Nanobody mutations against FabG

The binder covered a largely helical surface of FabG, a 3-oxoacyl-(acyl-carrier-protein) reductase from Botryosphaeriaceae, where exposed hydrophobic side chains lay among charged residues and neighboring loops. All structures and binding outcomes here were predicted by computation, and none was measured.

Target sequence: MSFARLAGKTAVVTGSSTGIGQAVAFALHTEGAQVVCADLEERRQGSDDTEVPTHEQINKAGGKAIFVQTDVTRADSVKRLVKEAVSHFGRIDIFINNAGVTGQDGSIMLSNEAWDRNFAINARGTSLGCKYAGAQMKKQDQLPSMDRGWIINIAGVQTGSTGESPSKHSLVTDMTQTIAQELRDHDIHVNAITPGYTKMSMPENGLETEEALAAIAKLPEDVAKMVVQLATEESGWMAGNSVSVDSGNATF

Starting nanobody (VHH): EVQLQASGGGLVQAGGSLRLSCAASGRTLSDDINAWFRQAPGKEREFVTAIISILDVTSYTDSVKGRFTISRDNAKNTVYLEMNSLKPEDTAVYYCATFVEPDDPGSTTLGIEEYWGQGTQVTVSS

Here is the predicted structure of the unmutated complex.
């Protein structure tokens, strides 16, 4: 049983209904955080009526969670998300920008066309999340640890055959670095996660397809573990970093 | 609807400079993400640079940092890419793009509208 490393903290997770965002929401709850689950819909697109929404699963497990319908590409929607989180839980301590990282049905493997659209959603949603979560955290009192908050930006999932870091992550990582510098004097920590896998971590034979699919299926859990690490008070010295989560391994 | 017209490409010697322009019609660029992408022959289109106006942030892919500068002229509704110290590796068709908040409040999908210019060829000879 995990110790409650995030007890008493309020976390907001965008893109929380499926995939990586859902795994992140569960991991934050498991560590004792109250969770605001933000997504366009409570359930992944294309699910049947029997699928239990992320916030309901957290509540049934003894946690505290709400759902706030949010379109992260709209400024008014992100502003309302922040206001609803504060109205319900009193403050925001952790804000996870995760929309546009996976498909709306939870798919990690996207077509090339869907990938480009998700890049644009991720870029705009992350920018709005940083703006409005940052503004809220600035006006909140410091926690006993002297921290004022944590913002974690998750870039779109990369799957590639070359092992090169894709240029598509540069926007999120540069945004993260710049905003971390701006918010440093406010005790707000901003970091990024760049999820994916590389060719170097997979065999090239028929087993590589099965092993690659297994690694991709594990990616949500691995990203969630890194989110928790970056959101703890023990990592308060980290700001402006981008951490690769690749085939079950994370680097600092 | 937004229409983007990219221009300013051409042939240049290695070490030279070019300035690309992306003129927009239909709406003001000032509140959107404005970006440049490029596509070399036989390769996938790749991100080059962007302005994220809401955060006052610029971003550059590593291979162009220190050599390329993105800027915006709101009066002309135009985004520029100044390219200095050009290398043969910079040879590509350059595309400007803008990513805008959709004006459809009833949509049930995460909506972003992507507008792309037709591209302008940049060729850097050695």

Numbering ran sequentially along each chain, without an antibody scheme. At the start, the binder's CDR2 lay against target L171 and M175, framework F37 and F47 met target F119, and CDR3 reached target R74 and R124. Each step mutated the template, the best design so far, and was compared with it. Mutations always refer to the binder.

Step 1 combined D56G and T58P in CDR2 with G106D and S107P in CDR3, and was predicted to be deleterious. None of the original residues had a stable target contact, and the prolines only grazed the surface. Binder F37, F47 and I54 lost packing, so the changed backbone may have displaced them.

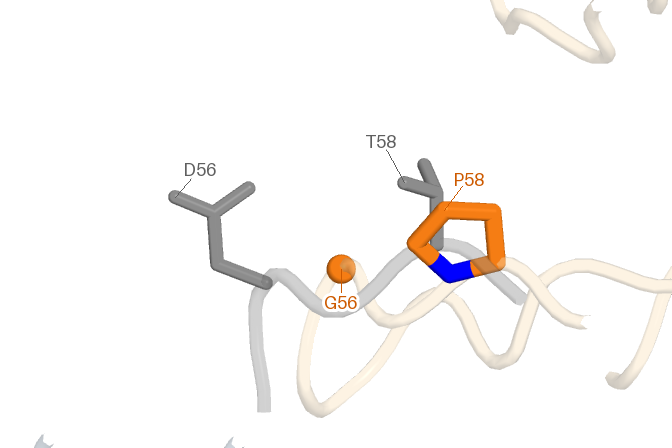
T58P and D56G, with old side chains gray and new ones orange; target residues, blue in close-ups, are too distant to appear here. Only one of the repeated predictions is pictured each time, with dashes for its possible hydrogen bonds; only those that persist from model to model count as bonds in the text.

In step 2, I54T, L55I, F99P and G111S were predicted to be deleterious. In CDR2, T54 traded packing against target S127 and L128 for a hydrogen bond to S127, while I55 lost target S127 and K131. In CDR3, P99 no longer reached target F119. Reduced nonpolar contact was a plausible cause.

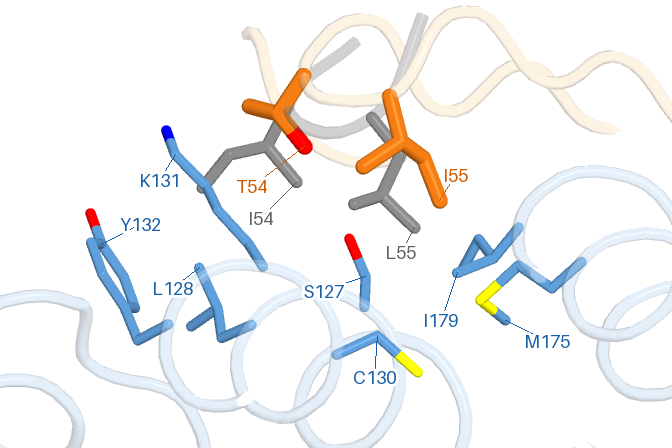
L55I and I54T near target S127, L128, K131, M175 and I179.

Step 3 introduced I33R, I54T, L110F and I112P, a set predicted to be strongly deleterious. No reliable pose emerged. In the template, I33 of CDR1 and I112 of CDR3 both rested against target R124, so arginine at 33 may have brought charge repulsion while proline at 112 removed packing.

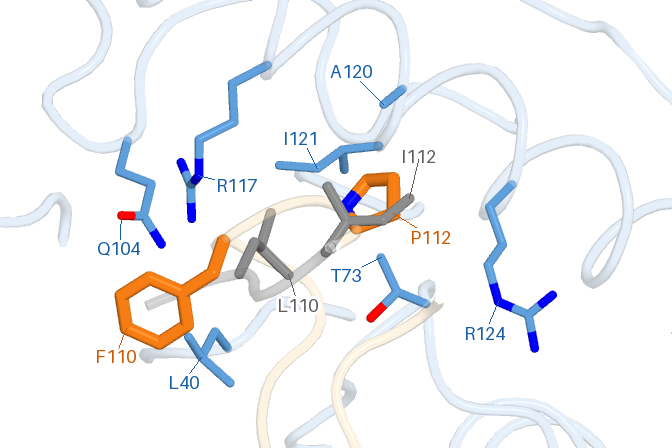
L110F and I112P laid onto the template's pose, near target L40, T73, I121 and R124.

Step 4, F99Y with P105L in CDR3, was predicted to be beneficial. Y99 kept an aromatic ring against target F119 and A120, and L105 packed against target R74, where proline had made no lasting contact. Binder F47, A50 and V57 gained packing, although S59 and Y60 lost hydrogen bonds. Both mutations entered the template, their contributions unseparated.

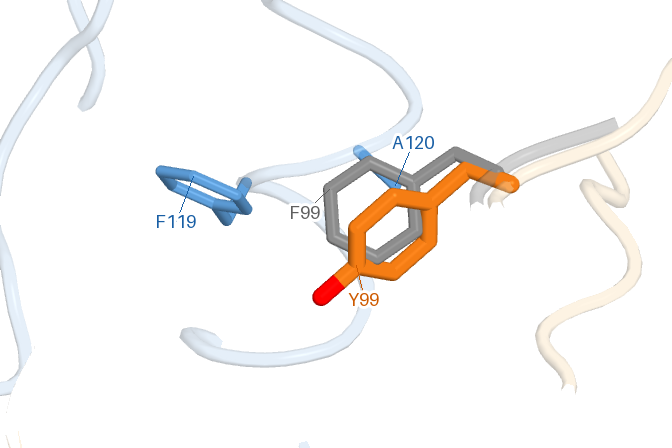
F99Y beside target F119 and A120.

For step 5, A50L and V57L in CDR2, the prediction was strongly deleterious. A50 had fitted against target L171, and V57 against target M175 and T178. The variant could not be placed with confidence, perhaps because these sites lacked room for two leucines.

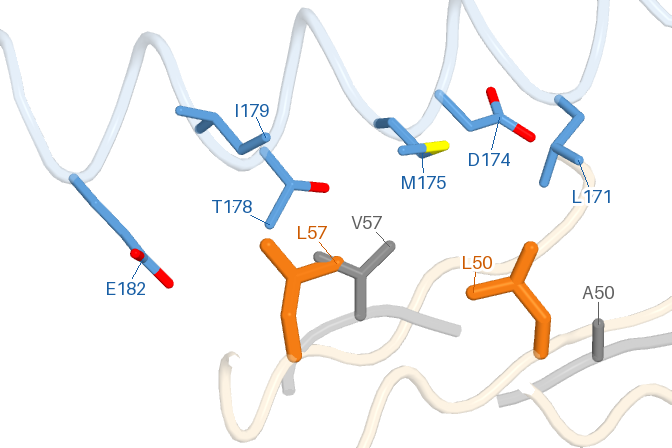
V57L and A50L near target L171, D174, M175 and T178.

Step 6 made D32G, I33L, Y99F and L105I, and was predicted to be strongly deleterious. I33 had packed against target A123 and R124, whereas leucine only skimmed the surface. F99 lacked the contact with target F119, and I105 left target R74. Even chemically conservative swaps appeared able to loosen the fit when combined.

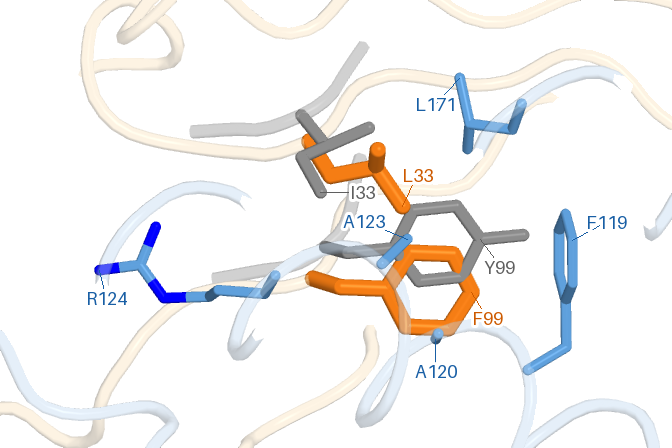
I33L and Y99F near target F119, A120, A123 and R124.

E101L and T109D, in step 7, were predicted to be highly deleterious. E101 in CDR3 had formed salt bridges with target R74 and R124, which leucine cannot make, while T109 had been peripheral. Losing the charge was a likely cause, but there was no dependable pose to check.

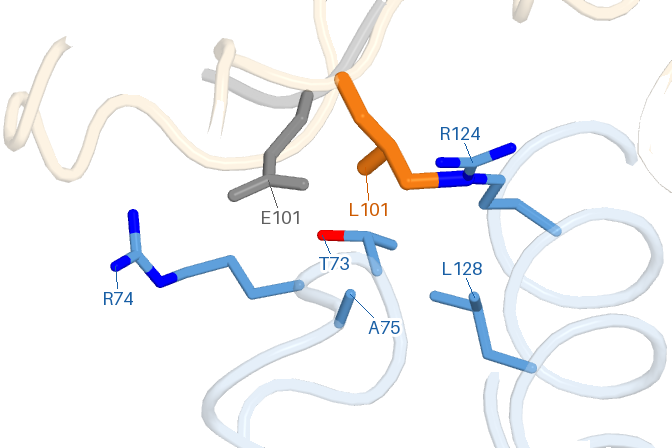
E101L near target R74, A75 and R124.

Step 8 brought L55I, V57E, D103G and L110W, with a strongly deleterious predicted effect. The binder adopted a different pose. L110 had lain against target L40 and I121, but W110 sat near target N98 and I154, and binder positions 55 and 57 left target M175. The tryptophan's new contacts apparently did not compensate for the original fit.

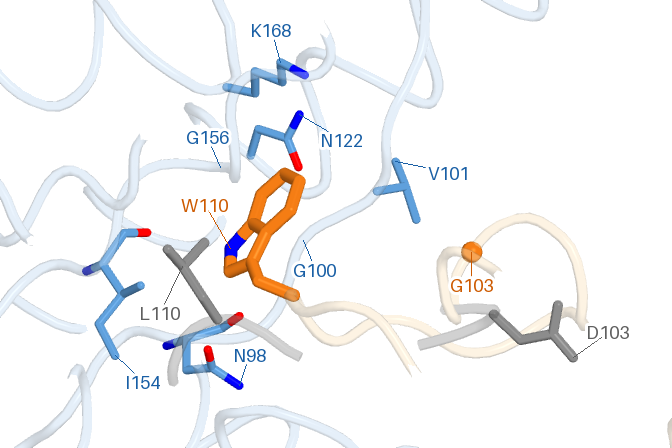
L110W and D103G, with the old binder laid onto the new pose, near target N98, V101, I154 and K168.

In step 9, L105G and T108G were predicted to be deleterious. L105 had packed against target R74, and neither glycine held a contact. Binder P102 also lost its backbone hydrogen bond to that arginine, possibly because CDR3 became more flexible.

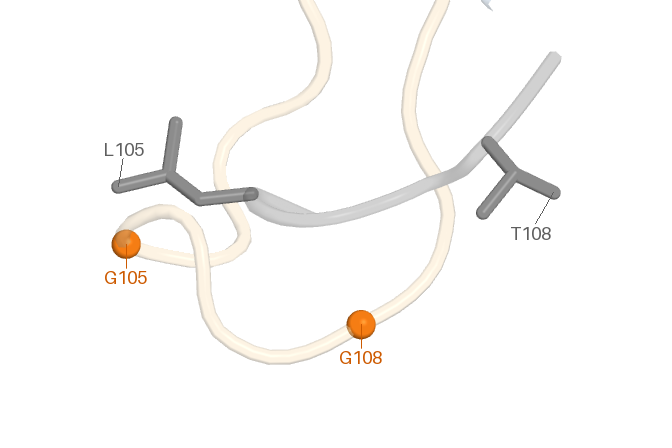
T108G and L105G, with the old binder laid onto the new pose and no target residue near enough to draw.

Step 10 combined I33E, Y99F, D103E and T109N, and was predicted to be strongly deleterious. E33 formed a salt bridge with target R124 but gave up isoleucine's packing there and on target A123. F99 again missed target F119. The new charge pair seemed insufficient to offset the lost packing.

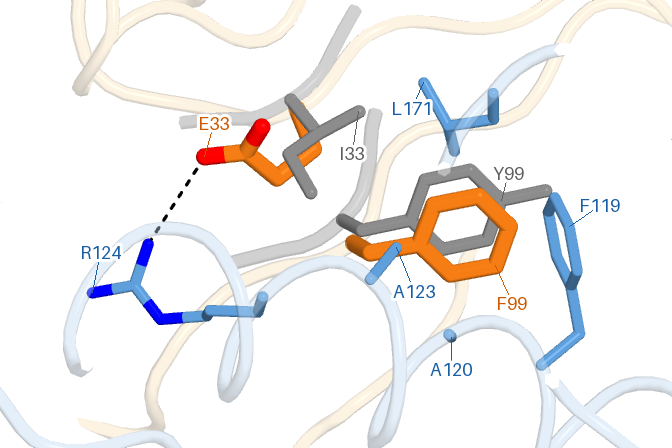
I33E and Y99F near target F119, A120, A123 and R124.

The prediction for step 11, comprising I54M, D103T, S107E and G111A, was deleterious. M54 kept isoleucine's contacts with target S127, L128 and K131, and the other positions had at most marginal contact before and after. The contacts did not explain this result.

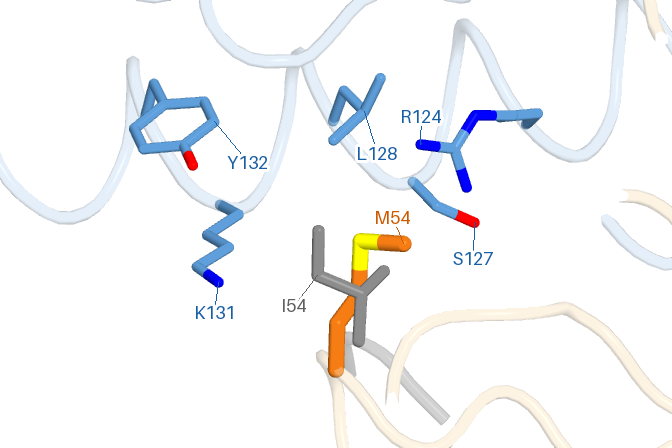
I54M beside target S127, L128 and K131.

Step 12 made I54V, L55F, Y99W and T108A, and was predicted to be neutral. V54 lost target L128, F55 shifted from target S127 and M175 toward E182, and W99 lost target F119. Binder E101 also lost its salt bridge to target R74. Binder D31 may have compensated by packing against target L128 and pairing with K131. The template was unchanged.

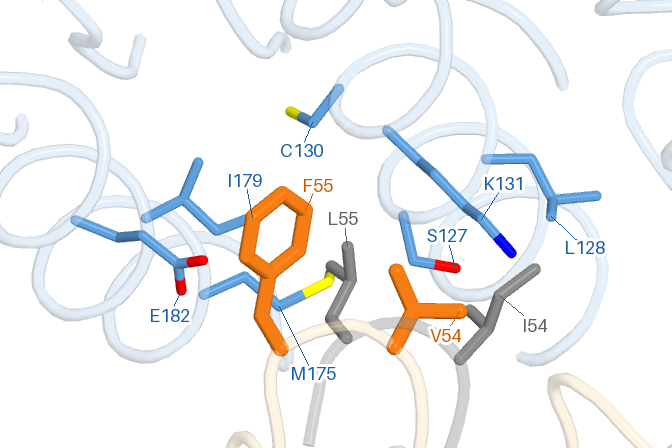
L55F and I54V near target S127, K131, I179 and E182.

In step 13, I52V, D104R, L105P and G111S were predicted to be beneficial. V52 kept target M175 but released L171, and position 104 still only brushed target R74. The restored P105 packed against that arginine, so the contact did not require leucine. S111 made a backbone hydrogen bond to target T73, which glycine had merely grazed. That bond may have helped, though G111S had also been in the deleterious step 2. All four mutations were carried forward.

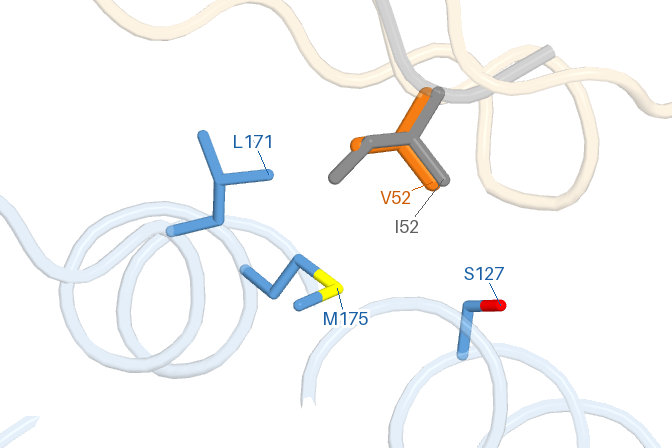
I52V near target S127, L171 and M175.

Step 14, Y99L with S107Y, was predicted to be strongly deleterious. L99 kept target A120 but lost F119, and binder F47 came away from target H169 and L171. Y107 gained a backbone hydrogen bond to target Q69, which apparently could not make up for the poorer packing.

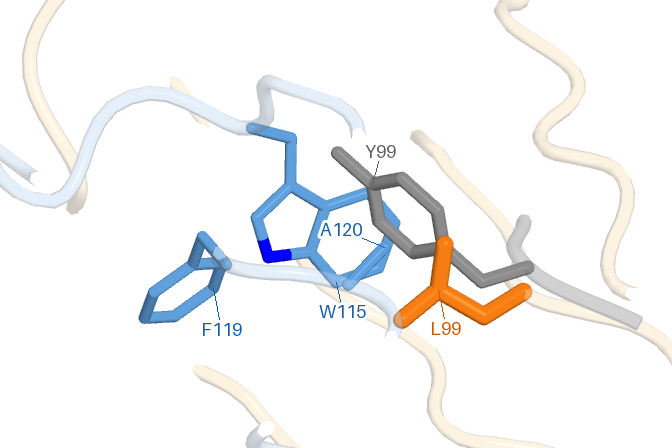
Y99L near target W115, F119 and A120.

L29F, S30D, V57T and L110P formed step 15, which was predicted to be beneficial. T57, similar in shape to valine, kept the packing against target D174 and M175 and added a hydrogen bond to target T178. P110 covered less surface than leucine but retained target L40 and I121, while neighboring S111 gained hydrogen bonds to target D71. These polar contacts may explain the gain, since CDR1 positions 29 and 30 stayed off the target. The whole set joined the template.

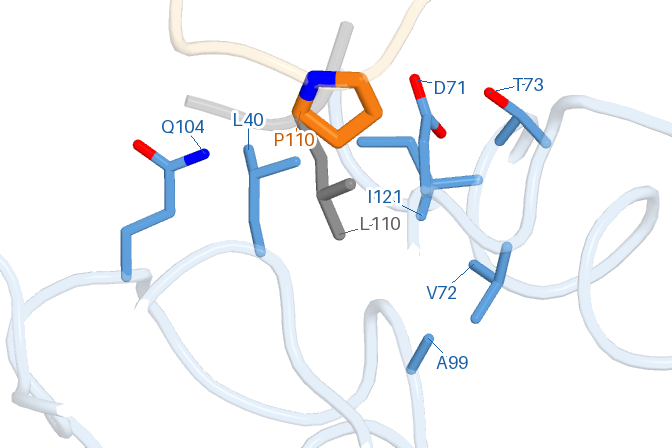
L110P near target L40, D71, T73 and I121.

Step 16 introduced I54S, L55Y, T57K and E101D, and was predicted to be strongly deleterious. No trustworthy pose was obtained. The CDR2 changes may have disrupted packing around target S127 and M175, and the shorter D101 may have struggled to span target R74 and R124.

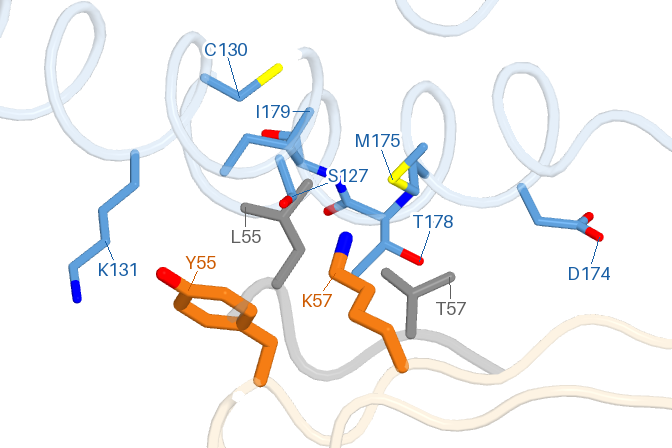
L55Y and T57K laid onto the template's pose, near target S127, K131, M175 and T178.

The best design came from step 15 and was predicted to bind far better than the start, with a confidently modelled interface. It carried L29F, S30D, I52V, V57T, F99Y, D104R, L110P and G111S.

Final sequence: EVQLQASGGGLVQAGGSLRLSCAASGRTFDDDINAWFRQAPGKEREFVTAIVSILDTTSYTDSVKGRFTISRDNAKNTVYLEMNSLKPEDTAVYYCATYVEPDRPGSTTPSIEEYWGQGTQVTVSS

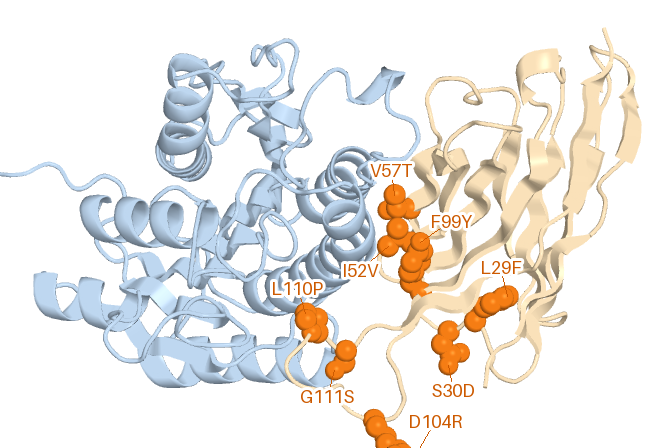
The final complex, with the target pale blue, the binder pale orange and side chains that differ from the start as orange spheres.

Because mutations came in groups, preferences at single positions remained inferences. The predictions favored a hydrophobic center, with binder I33 against target A123 and R124, and F47 and Y99 around target F119. In CDR2 they favored compact residues at 50 and 52 facing target L171 and M175, nonpolar ones at 54 and 55 near target S127, and small hydroxyl side chains at 57 and 59 to bond with target T178 and D174. In CDR3 they favored glutamate at 101 between target R74 and R124, followed by P110, S111 and I112, which combined nonpolar packing with hydrogen bonds to target D71 and T73. They disfavored sets that put a charge at 33, larger or charged residues at 57, a nonaromatic residue at 99 or a bulky aromatic at 110, and sets that replaced E101 or added glycines to CDR3.